User: How can a small binder grip a site that mixes greasy side chains with histidines and arginines, which need polar partners when buried? The target is a DUF1572 family protein from Acidobacteriota.

Target: MATVEQAFLVFSTSKLRMLMGQIETCVGKLEESQIWGRTGDNANSAGNLCLHLEGNVRQFIIHSIGGQPDVRVRDAEFGARGGLTKQELLAKLSACVEEACTALEKLAPERLLETVAPMGRAMLTLDAIYQVVQHFALHTGQVIFLTKAFTGEDLNLPRFSTK

Starting 70-residue minibinder: SEEEFMKKLKELLEKAKKGELTPLEKFLLKDLMAEFFKNGPDMHSEEFKKVLPEVMEIIQKFDDEFDGGN

In silico complex, binder last:
């Protein structure tokens, strides 16, 4: 029987997979040099964002909920300037998303109200999942922006009026 | 409408800068910022260019709050 808890888990995994598909489409349109392209010294590249999303999902879902070791080095995500191809970045993030989705699909729904402590900060499991999905969506938006910036493509959009 | 969307986005960005967002408004702002990138004004427009730095600043603030810094 479907419960609100089961529906929440299904919606969360469905959203993560959909967002991963959007990243694959966008990053697939970029040249290798554009993967690490930044709009300024304080901006993150698409490569940085992919590594950052992987680190966040691993720490909050795979480690804190799934029980795997915490192996994240957050500063390395933002410091990267190369060293991975487009295909390697996408494969790493896609595998991470699937591992996370598998952990959520195996999660007993009643555990959503249990406390986890990613980064040592206590929160409900459902809160951690919700915030990871929202965080993923926000950075996917940034990847879309970078892809438009580098390729000049209008990815799907009604034009707003300007004066 | 696009005009209503941008008006609401700017309103919530201003509240965010003042620390005046409710939890519901914070949730909504994250969704509006994602939508701004996907379906917002033309990225070369004056409106997009003016709002973009503000969006990026607030994204980093939210990321620091959730994901522990930077």
């Amino acid at each position: 029987m479907a419960t609100v808890e089961q529906a929440f888990l299904v919606f969360s995994t469905s959203k993560l997979r959909m967002l991963m598909g959007q990243i694959e489409t966008c990053v697939g349109k970029l040249e290798e040099s554009q993967i690490w392209g930044r709009t300024g010294d304080n901006a993150n590249s698409a490569g940085n964002l992919c590594l950052h999303l992987e680190g966040n999902v691993r720490q909050f879902i795979i480690h804190s909920i799934g029980g795997q070791p915490d192996v994240r080095v957050r500063d390395a995500e933002f410091g990267a300037r190369g060293g991975l191809t487009k295909q390697e970045l996408l494969a790493k993030l896609s595998a991470c998303v699937e591992e996370a989705c598998t952990a959520l699909e195996k999660l007993a729904p009643e555990r959503l109200l249990e406390t986890v402590a990613p980064m040592g900060r206590a929160m409900l499991t459902l809160d951690a999942i919700y915030q990871v999905v929202q965080h993923f969506a926000l950075h996917t938006g940034q990847v879309i922006f970078l892809t438009k910036a580098f390729t000049g493509e209008d990815l799907n959009l009604p034009r707003f009026s300007t004066k | 409408s696009e005009e209503e969307f941008m008006k609401k986005l700017k309103e919530l960005l201003e509240k965010a800068k003042k620390g005046e967002l409710t939890p519901l408004e914070k949730f909504l702002l994250k969704d509006l910022m994602a939508e701004f990138f996907k379906n917002g004004p033309d990225m070369h427009s004056e409106e997009f260019k003016k709002v973009l730095p503000e969006v990026m600043e607030i994204i980093q603030k939210f990321d620091d709050e959730f994901d522990g810094g930077n």

Expert: It has to cover nonpolar surface while replacing the hydrogen bonds that polar groups lose to water's departure. All structures and outcomes here are computed rather than measured, so they may be mistaken.

User: Binder F37 lies against target G141, Q142 and F145, while binder F66 touches target F60, Q131, V132 and H135, its backbone bonding to R121. Is predicted binding better after F37T+F66R, or not?

Expert: Not. It's far worse, with no reliable bound structure. Losing aromatic surface is a plausible cause, but either mutation could be responsible.

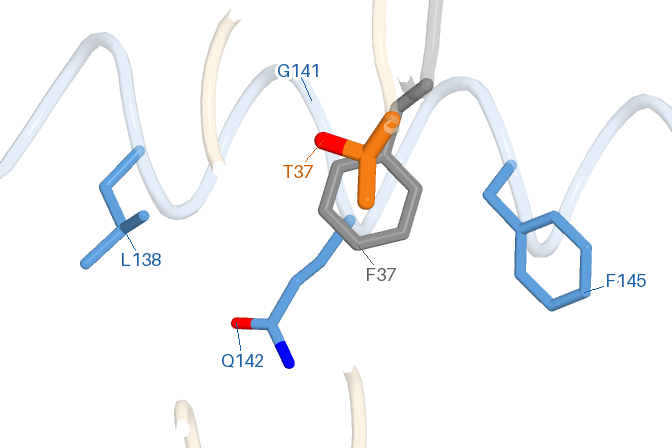
F37T near target L138, G141, Q142 and F145, with the old side chain gray, the new one orange and target residues blue. Each close-up shows one of several predicted models, with close polar atoms joined by dashes; the text counts only contacts that most of the models share.

User: Binder M43, in a loop, contacts target F145, K148 and A149. Would F37H+M43F, which also replaces the ring beside target G141, be a step backward?

Expert: Yes, predicted binding worsens sharply, and the candidate cannot be placed with confidence. Histidine may be too polar, phenylalanine too bulky, or both.

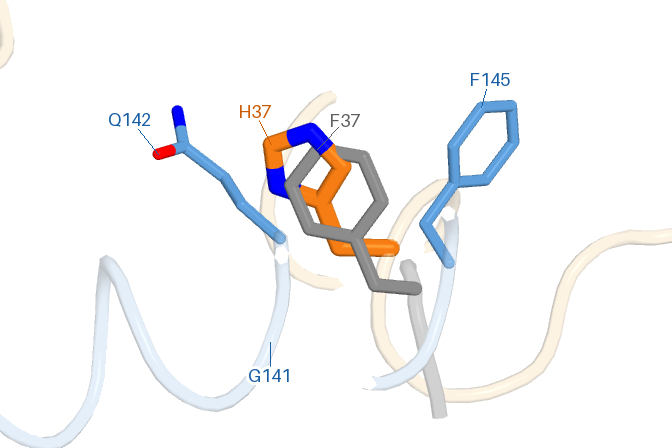
F37H beside target G141, Q142 and F145.

User: Binder loop residue G40 has no steady target contact. Does G40N leave binding unchanged?

Expert: No, modelled binding goes down. N40 grazes target K148 and binder N39 meets target R159, which doesn't explain the decline. The loop may need glycine's flexibility.

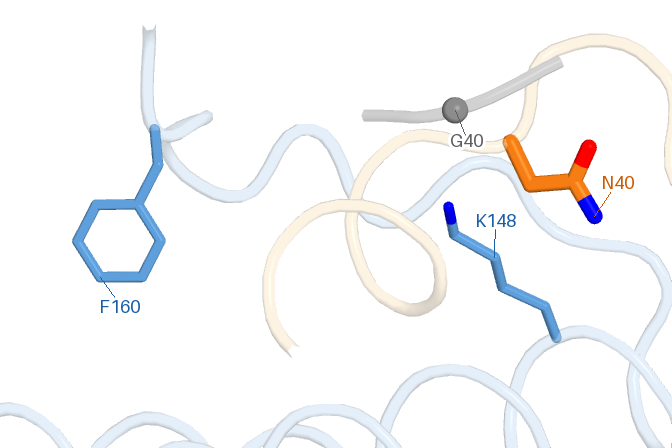
G40N with target K148 and F160.

User: Binder D42, in the same loop, also lacks a steady partner. What is expected of D42V relative to the current lead?

Expert: Binding is likely impaired. V42 finds no partner either, and binder M43 loses target A149, perhaps because the loop shifts.

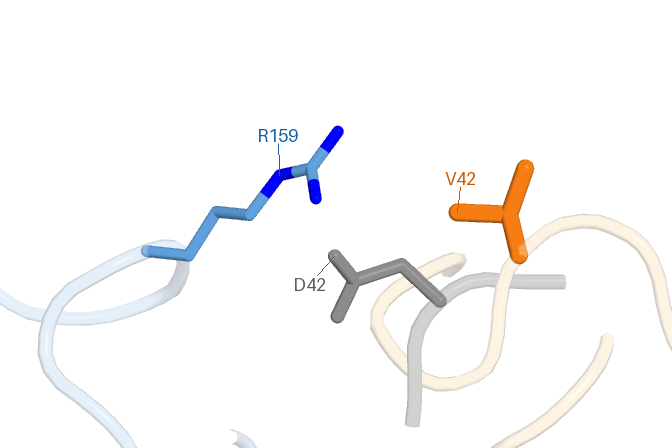
D42V near target R159.

User: Binder F27 rests on target Y130, its backbone bonding to Q134. Binder D63 hydrogen-bonds to target H52, H135 and H139 and forms a salt bridge with R74. Would F27L+D63P outcompete the current lead?

Expert: No, it is predicted to lose badly, with no dependable pose. Proline removes the carboxylate and may disrupt helix 3, though F27L could contribute.

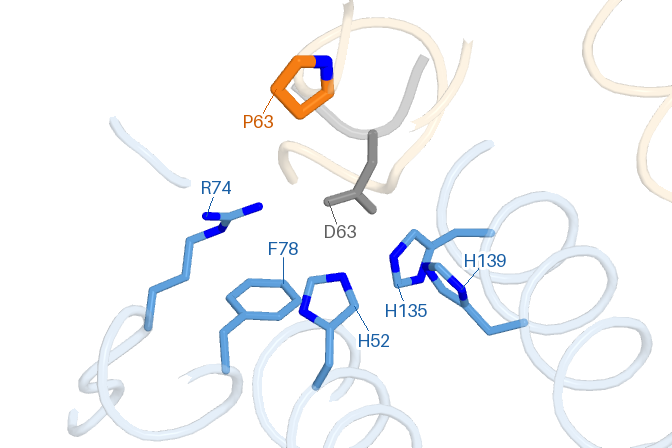
D63P among target H52, R74, F78, H135 and H139.

User: Binder N39 has no steady contact, while I59 touches target L138 and Q142. Is binding better after N39T+I59L?

Expert: No, it's predicted to be worse. L59 keeps both partners and a few contacts appear elsewhere, but binder M43 and M56 lose target F145. Less cover for that ring may outweigh the gains.

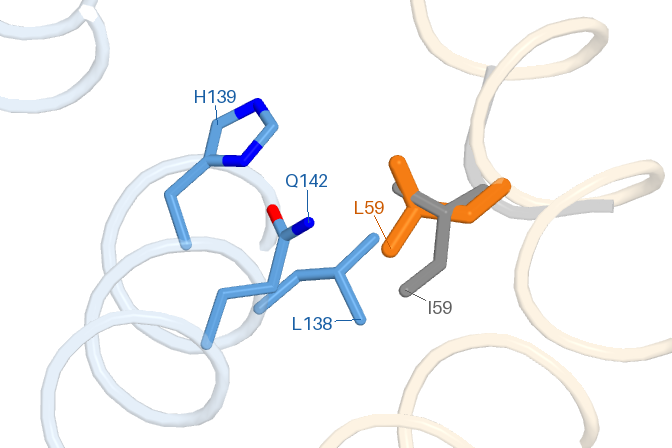
I59L beside target L138, H139 and Q142.

User: Binder K38, in helix 2, touches target I144, its backbone bonding to K148. Would K38M+I59V, which also shortens the side chain on target L138 and Q142, be a step backward?

Expert: No, a predicted step forward, and this becomes the current lead. M38 lies across target T140, G141 and I144 without that backbone bond, while V59 keeps only L138. Binder F37, F5 and D63 gain packing against target L138, F160 and H52, respectively. Uncharged methionine may suit this patch better than lysine, but neither mutation can take the credit alone.

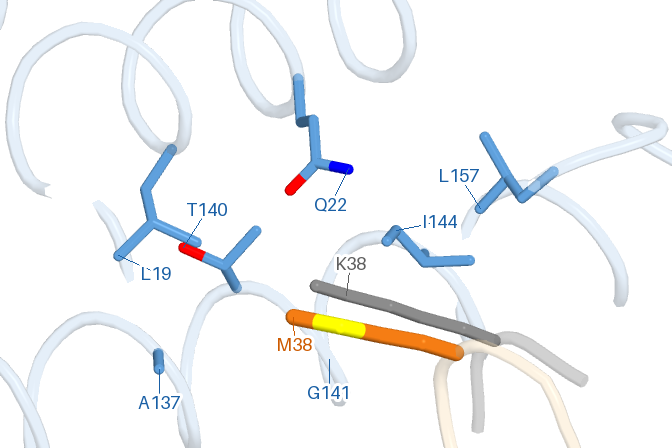
K38M amid target L19, Q22, A137, T140, G141, I144 and L157.

User: Binder M56, in helix 3, leans on target F145. Does M56E leave binding unchanged?

Expert: Yes, essentially unchanged in the prediction, so M56 stays. E56 hydrogen-bonds to target Q142, possibly offsetting the lost packing. Binder E2 and F5 leave target F160.

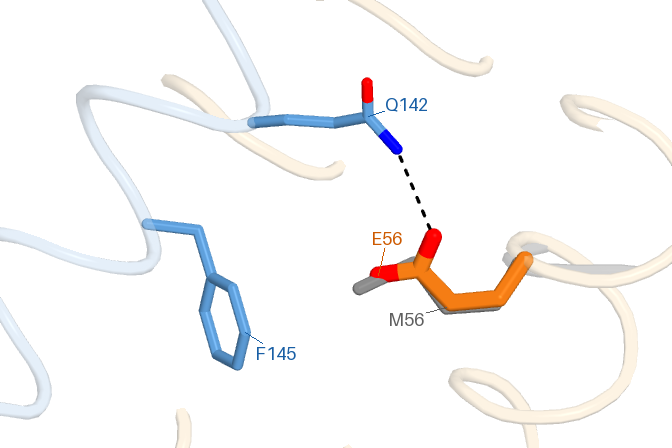
M56E with target Q142 and F145.

User: Binder V59 touches target L138. What is the expected outcome of V59A?

Expert: Likely comparable to the current lead, which keeps valine. Alanine still reaches target L138, suggesting little bulk is needed, although some packing against target F160 and H52 disappears.

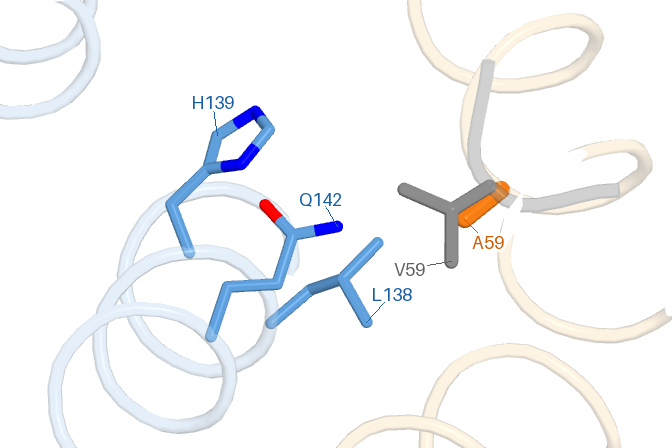
V59A near target L138, H139 and Q142.

User: Binder E35, in helix 2, makes no lasting contact. Would E35D outcompete the current lead?

Expert: Plausibly not; they are predicted to be evenly matched, so E35 stays. D35 keeps the charge and remains unengaged. Binder E2 and F5 again lose target F160, apparently at little cost.

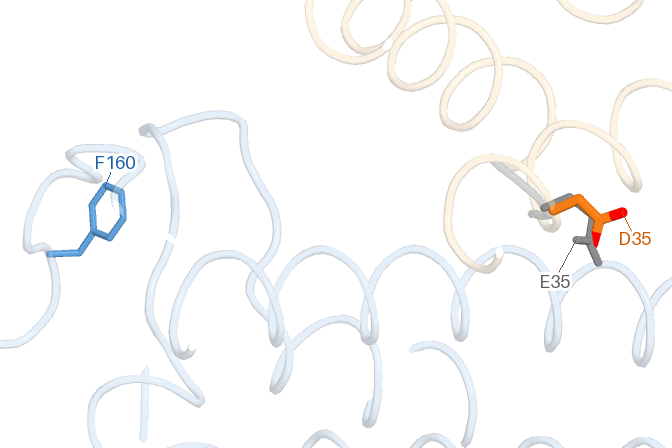
E35D with target F160.

User: Binder F37 now touches target L138, G141, Q142 and F145, and binder D63 still holds the target's histidines and R74. Is binding better after F37S+D63S, or not?

Expert: Not. Predicted binding is far worse, without a credible complex. Serine probably replaces neither the ring's surface nor the carboxylate's charge, though the two losses can't be separated.

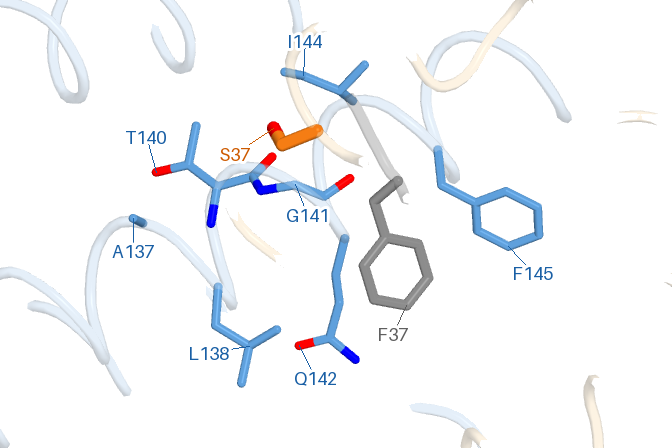
F37S laid onto the earlier design's pose, near target L138, G141, Q142 and F145.

User: Would M43I, at the binder loop position touching target F145, K148 and A149, be a step backward?

Expert: No, modelled binding improves, and M43I joins K38M+I59V in the current lead. I43 keeps the same partners and binder E2 loses target F160, so contacts don't explain the gain. A branched, less flexible side chain may settle more easily.

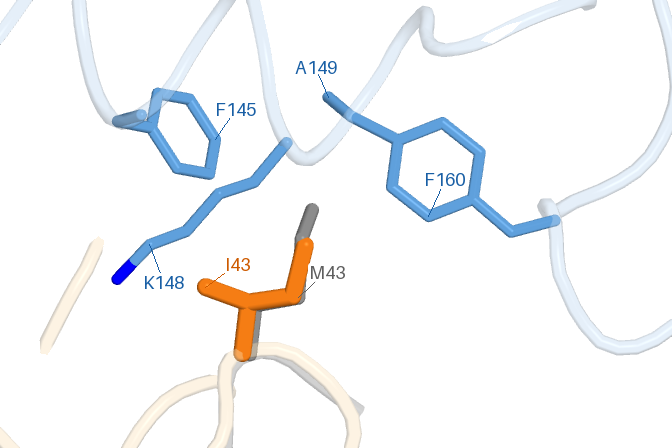
M43I against target F145, K148, A149 and F160.

User: Does F37W, enlarging the binder's ring over target L138, G141, Q142 and F145, leave binding unchanged?

Expert: No, computed binding drops steeply. W37 gains target I144 and a backbone bond to K148, but loses L138. Binder M38 trades target T140 and G141 for L157 and R159, and binder I43 loses target F145. The larger ring seems to displace its neighbors.

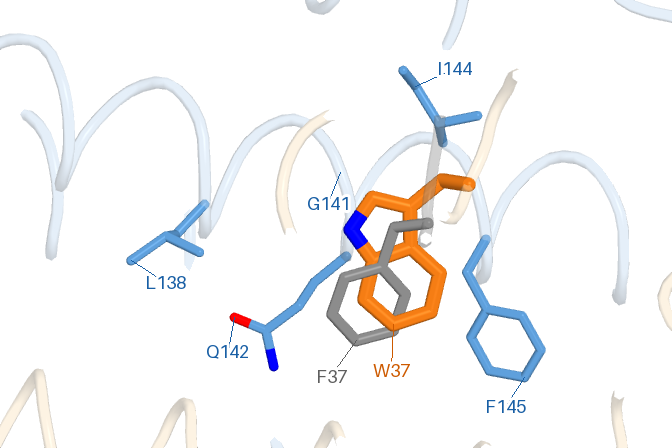
F37W among target L138, G141, Q142, I144 and F145.

User: Binder N39 has no steady partner, while L52, in helix 3, sits against target F145. What is expected of N39D+L52H?

Expert: Binding is likely severely impaired, and no trustworthy pose emerges. Histidine may suit the target's ring poorly, but this pair alone can't assign blame.

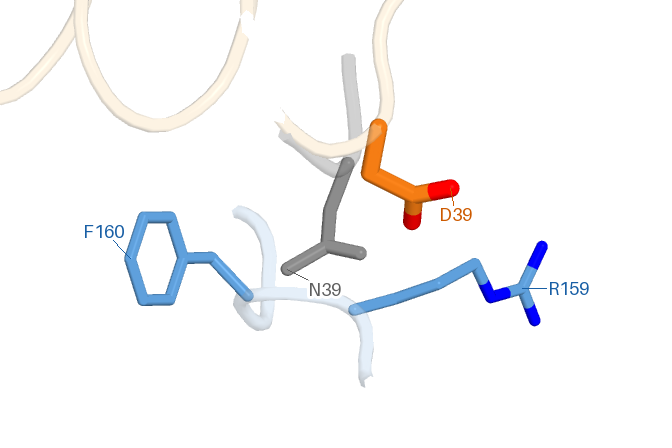
N39D near target R159 and F160.

User: Would L52H alone, changing just that leucine on target F145, outcompete the current lead?

Expert: No, it is predicted to lose heavily, again with no reliable placement. This mutation is enough for a large loss, probably because it puts a polar ring where nonpolar packing is needed.

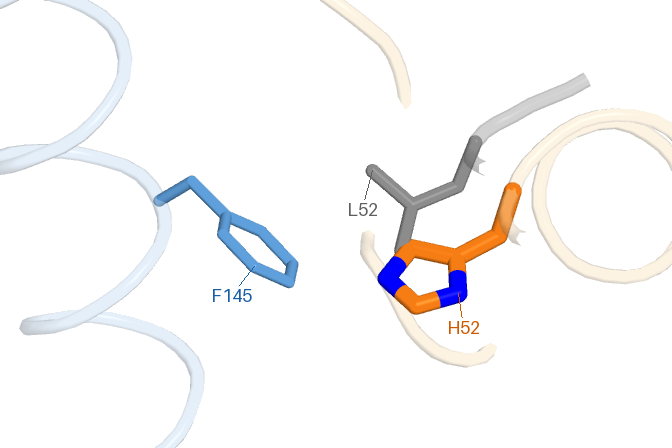
L52H laid onto the earlier design's pose, beside target F145.

User: Binder M56 now only brushes target Q142, while binder L52 rests on target F145. Is binding better after L52H+M56E?

Expert: No, it's predicted to be far worse, with no convincing complex. M56E, tolerated earlier, doesn't rescue the apparent loss of leucine's packing.

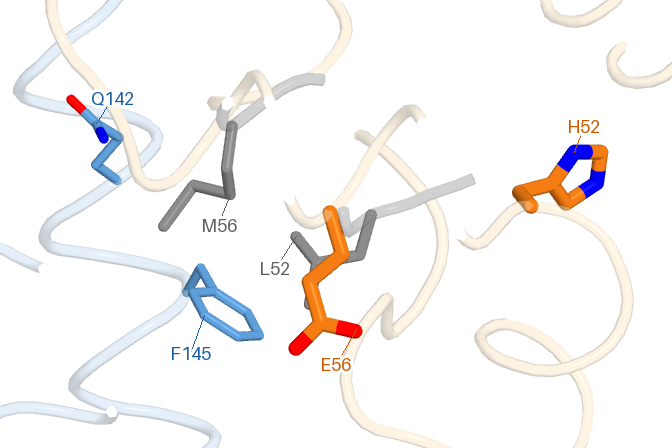
L52H+M56E laid onto the earlier design's pose, with target Q142 and F145.

User: Binder N39 is unengaged, and D64 just grazes target R74. Would N39D+D64N be a step backward?

Expert: No, the prediction is more like standing still, and the current lead stays. D39 contacts target R159 and F160 and hydrogen-bonds to their backbone, while N64 still grazes target R74. The new bonds may merely replace bonds to water.

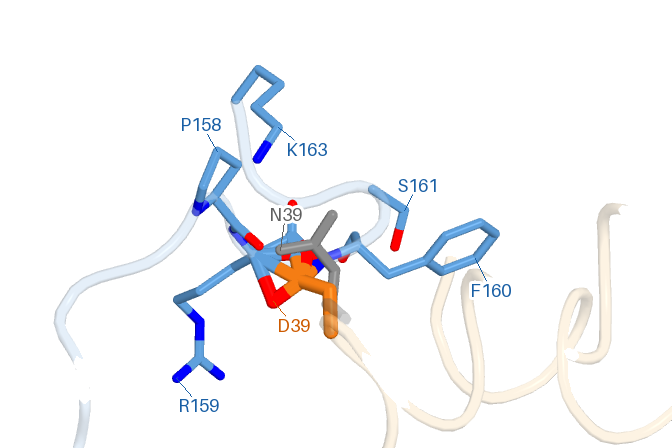
N39D alongside target P158, R159, F160, S161 and K163.

User: Does F37N, replacing the binder's ring on target L138, G141, Q142 and F145, leave binding unchanged?

Expert: No, predicted binding falls greatly, and the pose is too uncertain to read. A small polar amide probably can't cover the flat surface that the target's glycine leaves open.

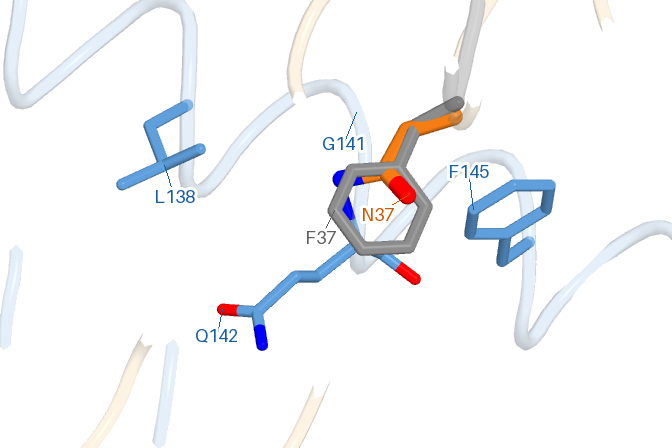
F37N beside target L138, G141, Q142 and F145.

User: Which candidate is best overall?

Expert: K38M+M43I+I59V, which has a confidently modelled interface and is predicted to bind far better than the start.

Its sequence: SEEEFMKKLKELLEKAKKGELTPLEKFLLKDLMAEFFMNGPDIHSEEFKKVLPEVMEIVQKFDDEFDGGN

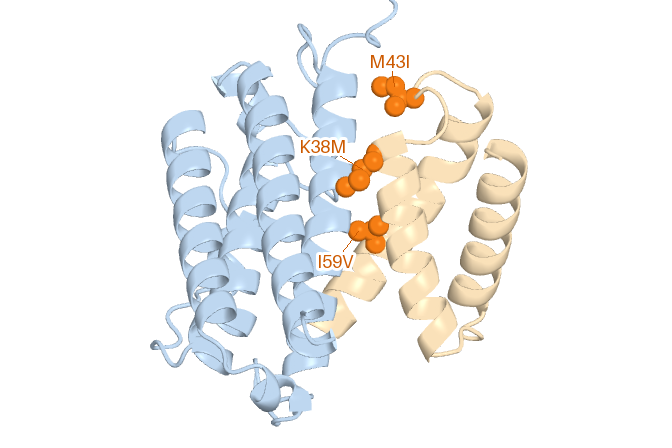
The whole final complex, with the target pale blue, the binder pale orange and side chains that differ from the start as orange spheres.

User: What does this target want from a binder?

Expert: The predictions favor closely fitted nonpolar side chains along the target helix from L138 to A149. Binder position 37 prefers phenylalanine to both larger tryptophan and polar asparagine. Around target F145, they favor leucine at binder position 52 and isoleucine at 43. Methionine at 38 and valine at 59 are favored as a pair, while 59 also tolerates alanine and 56 glutamate.

At the polar end, binder D63 engages the target's histidines and R74, binder D67 pairs with target R72 and R74, and binder F66 covers target F60 and V132. Keeping those acids and that ring looks sensible, though D63 and F66 change only alongside other mutations and D67 is untested.

The predictions argue against polar replacements at binder positions 37 and 52, and against assuming that loop residues such as G40 and D42 are free to change because they lack contacts. Added contacts at the rim do not by themselves improve predicted binding.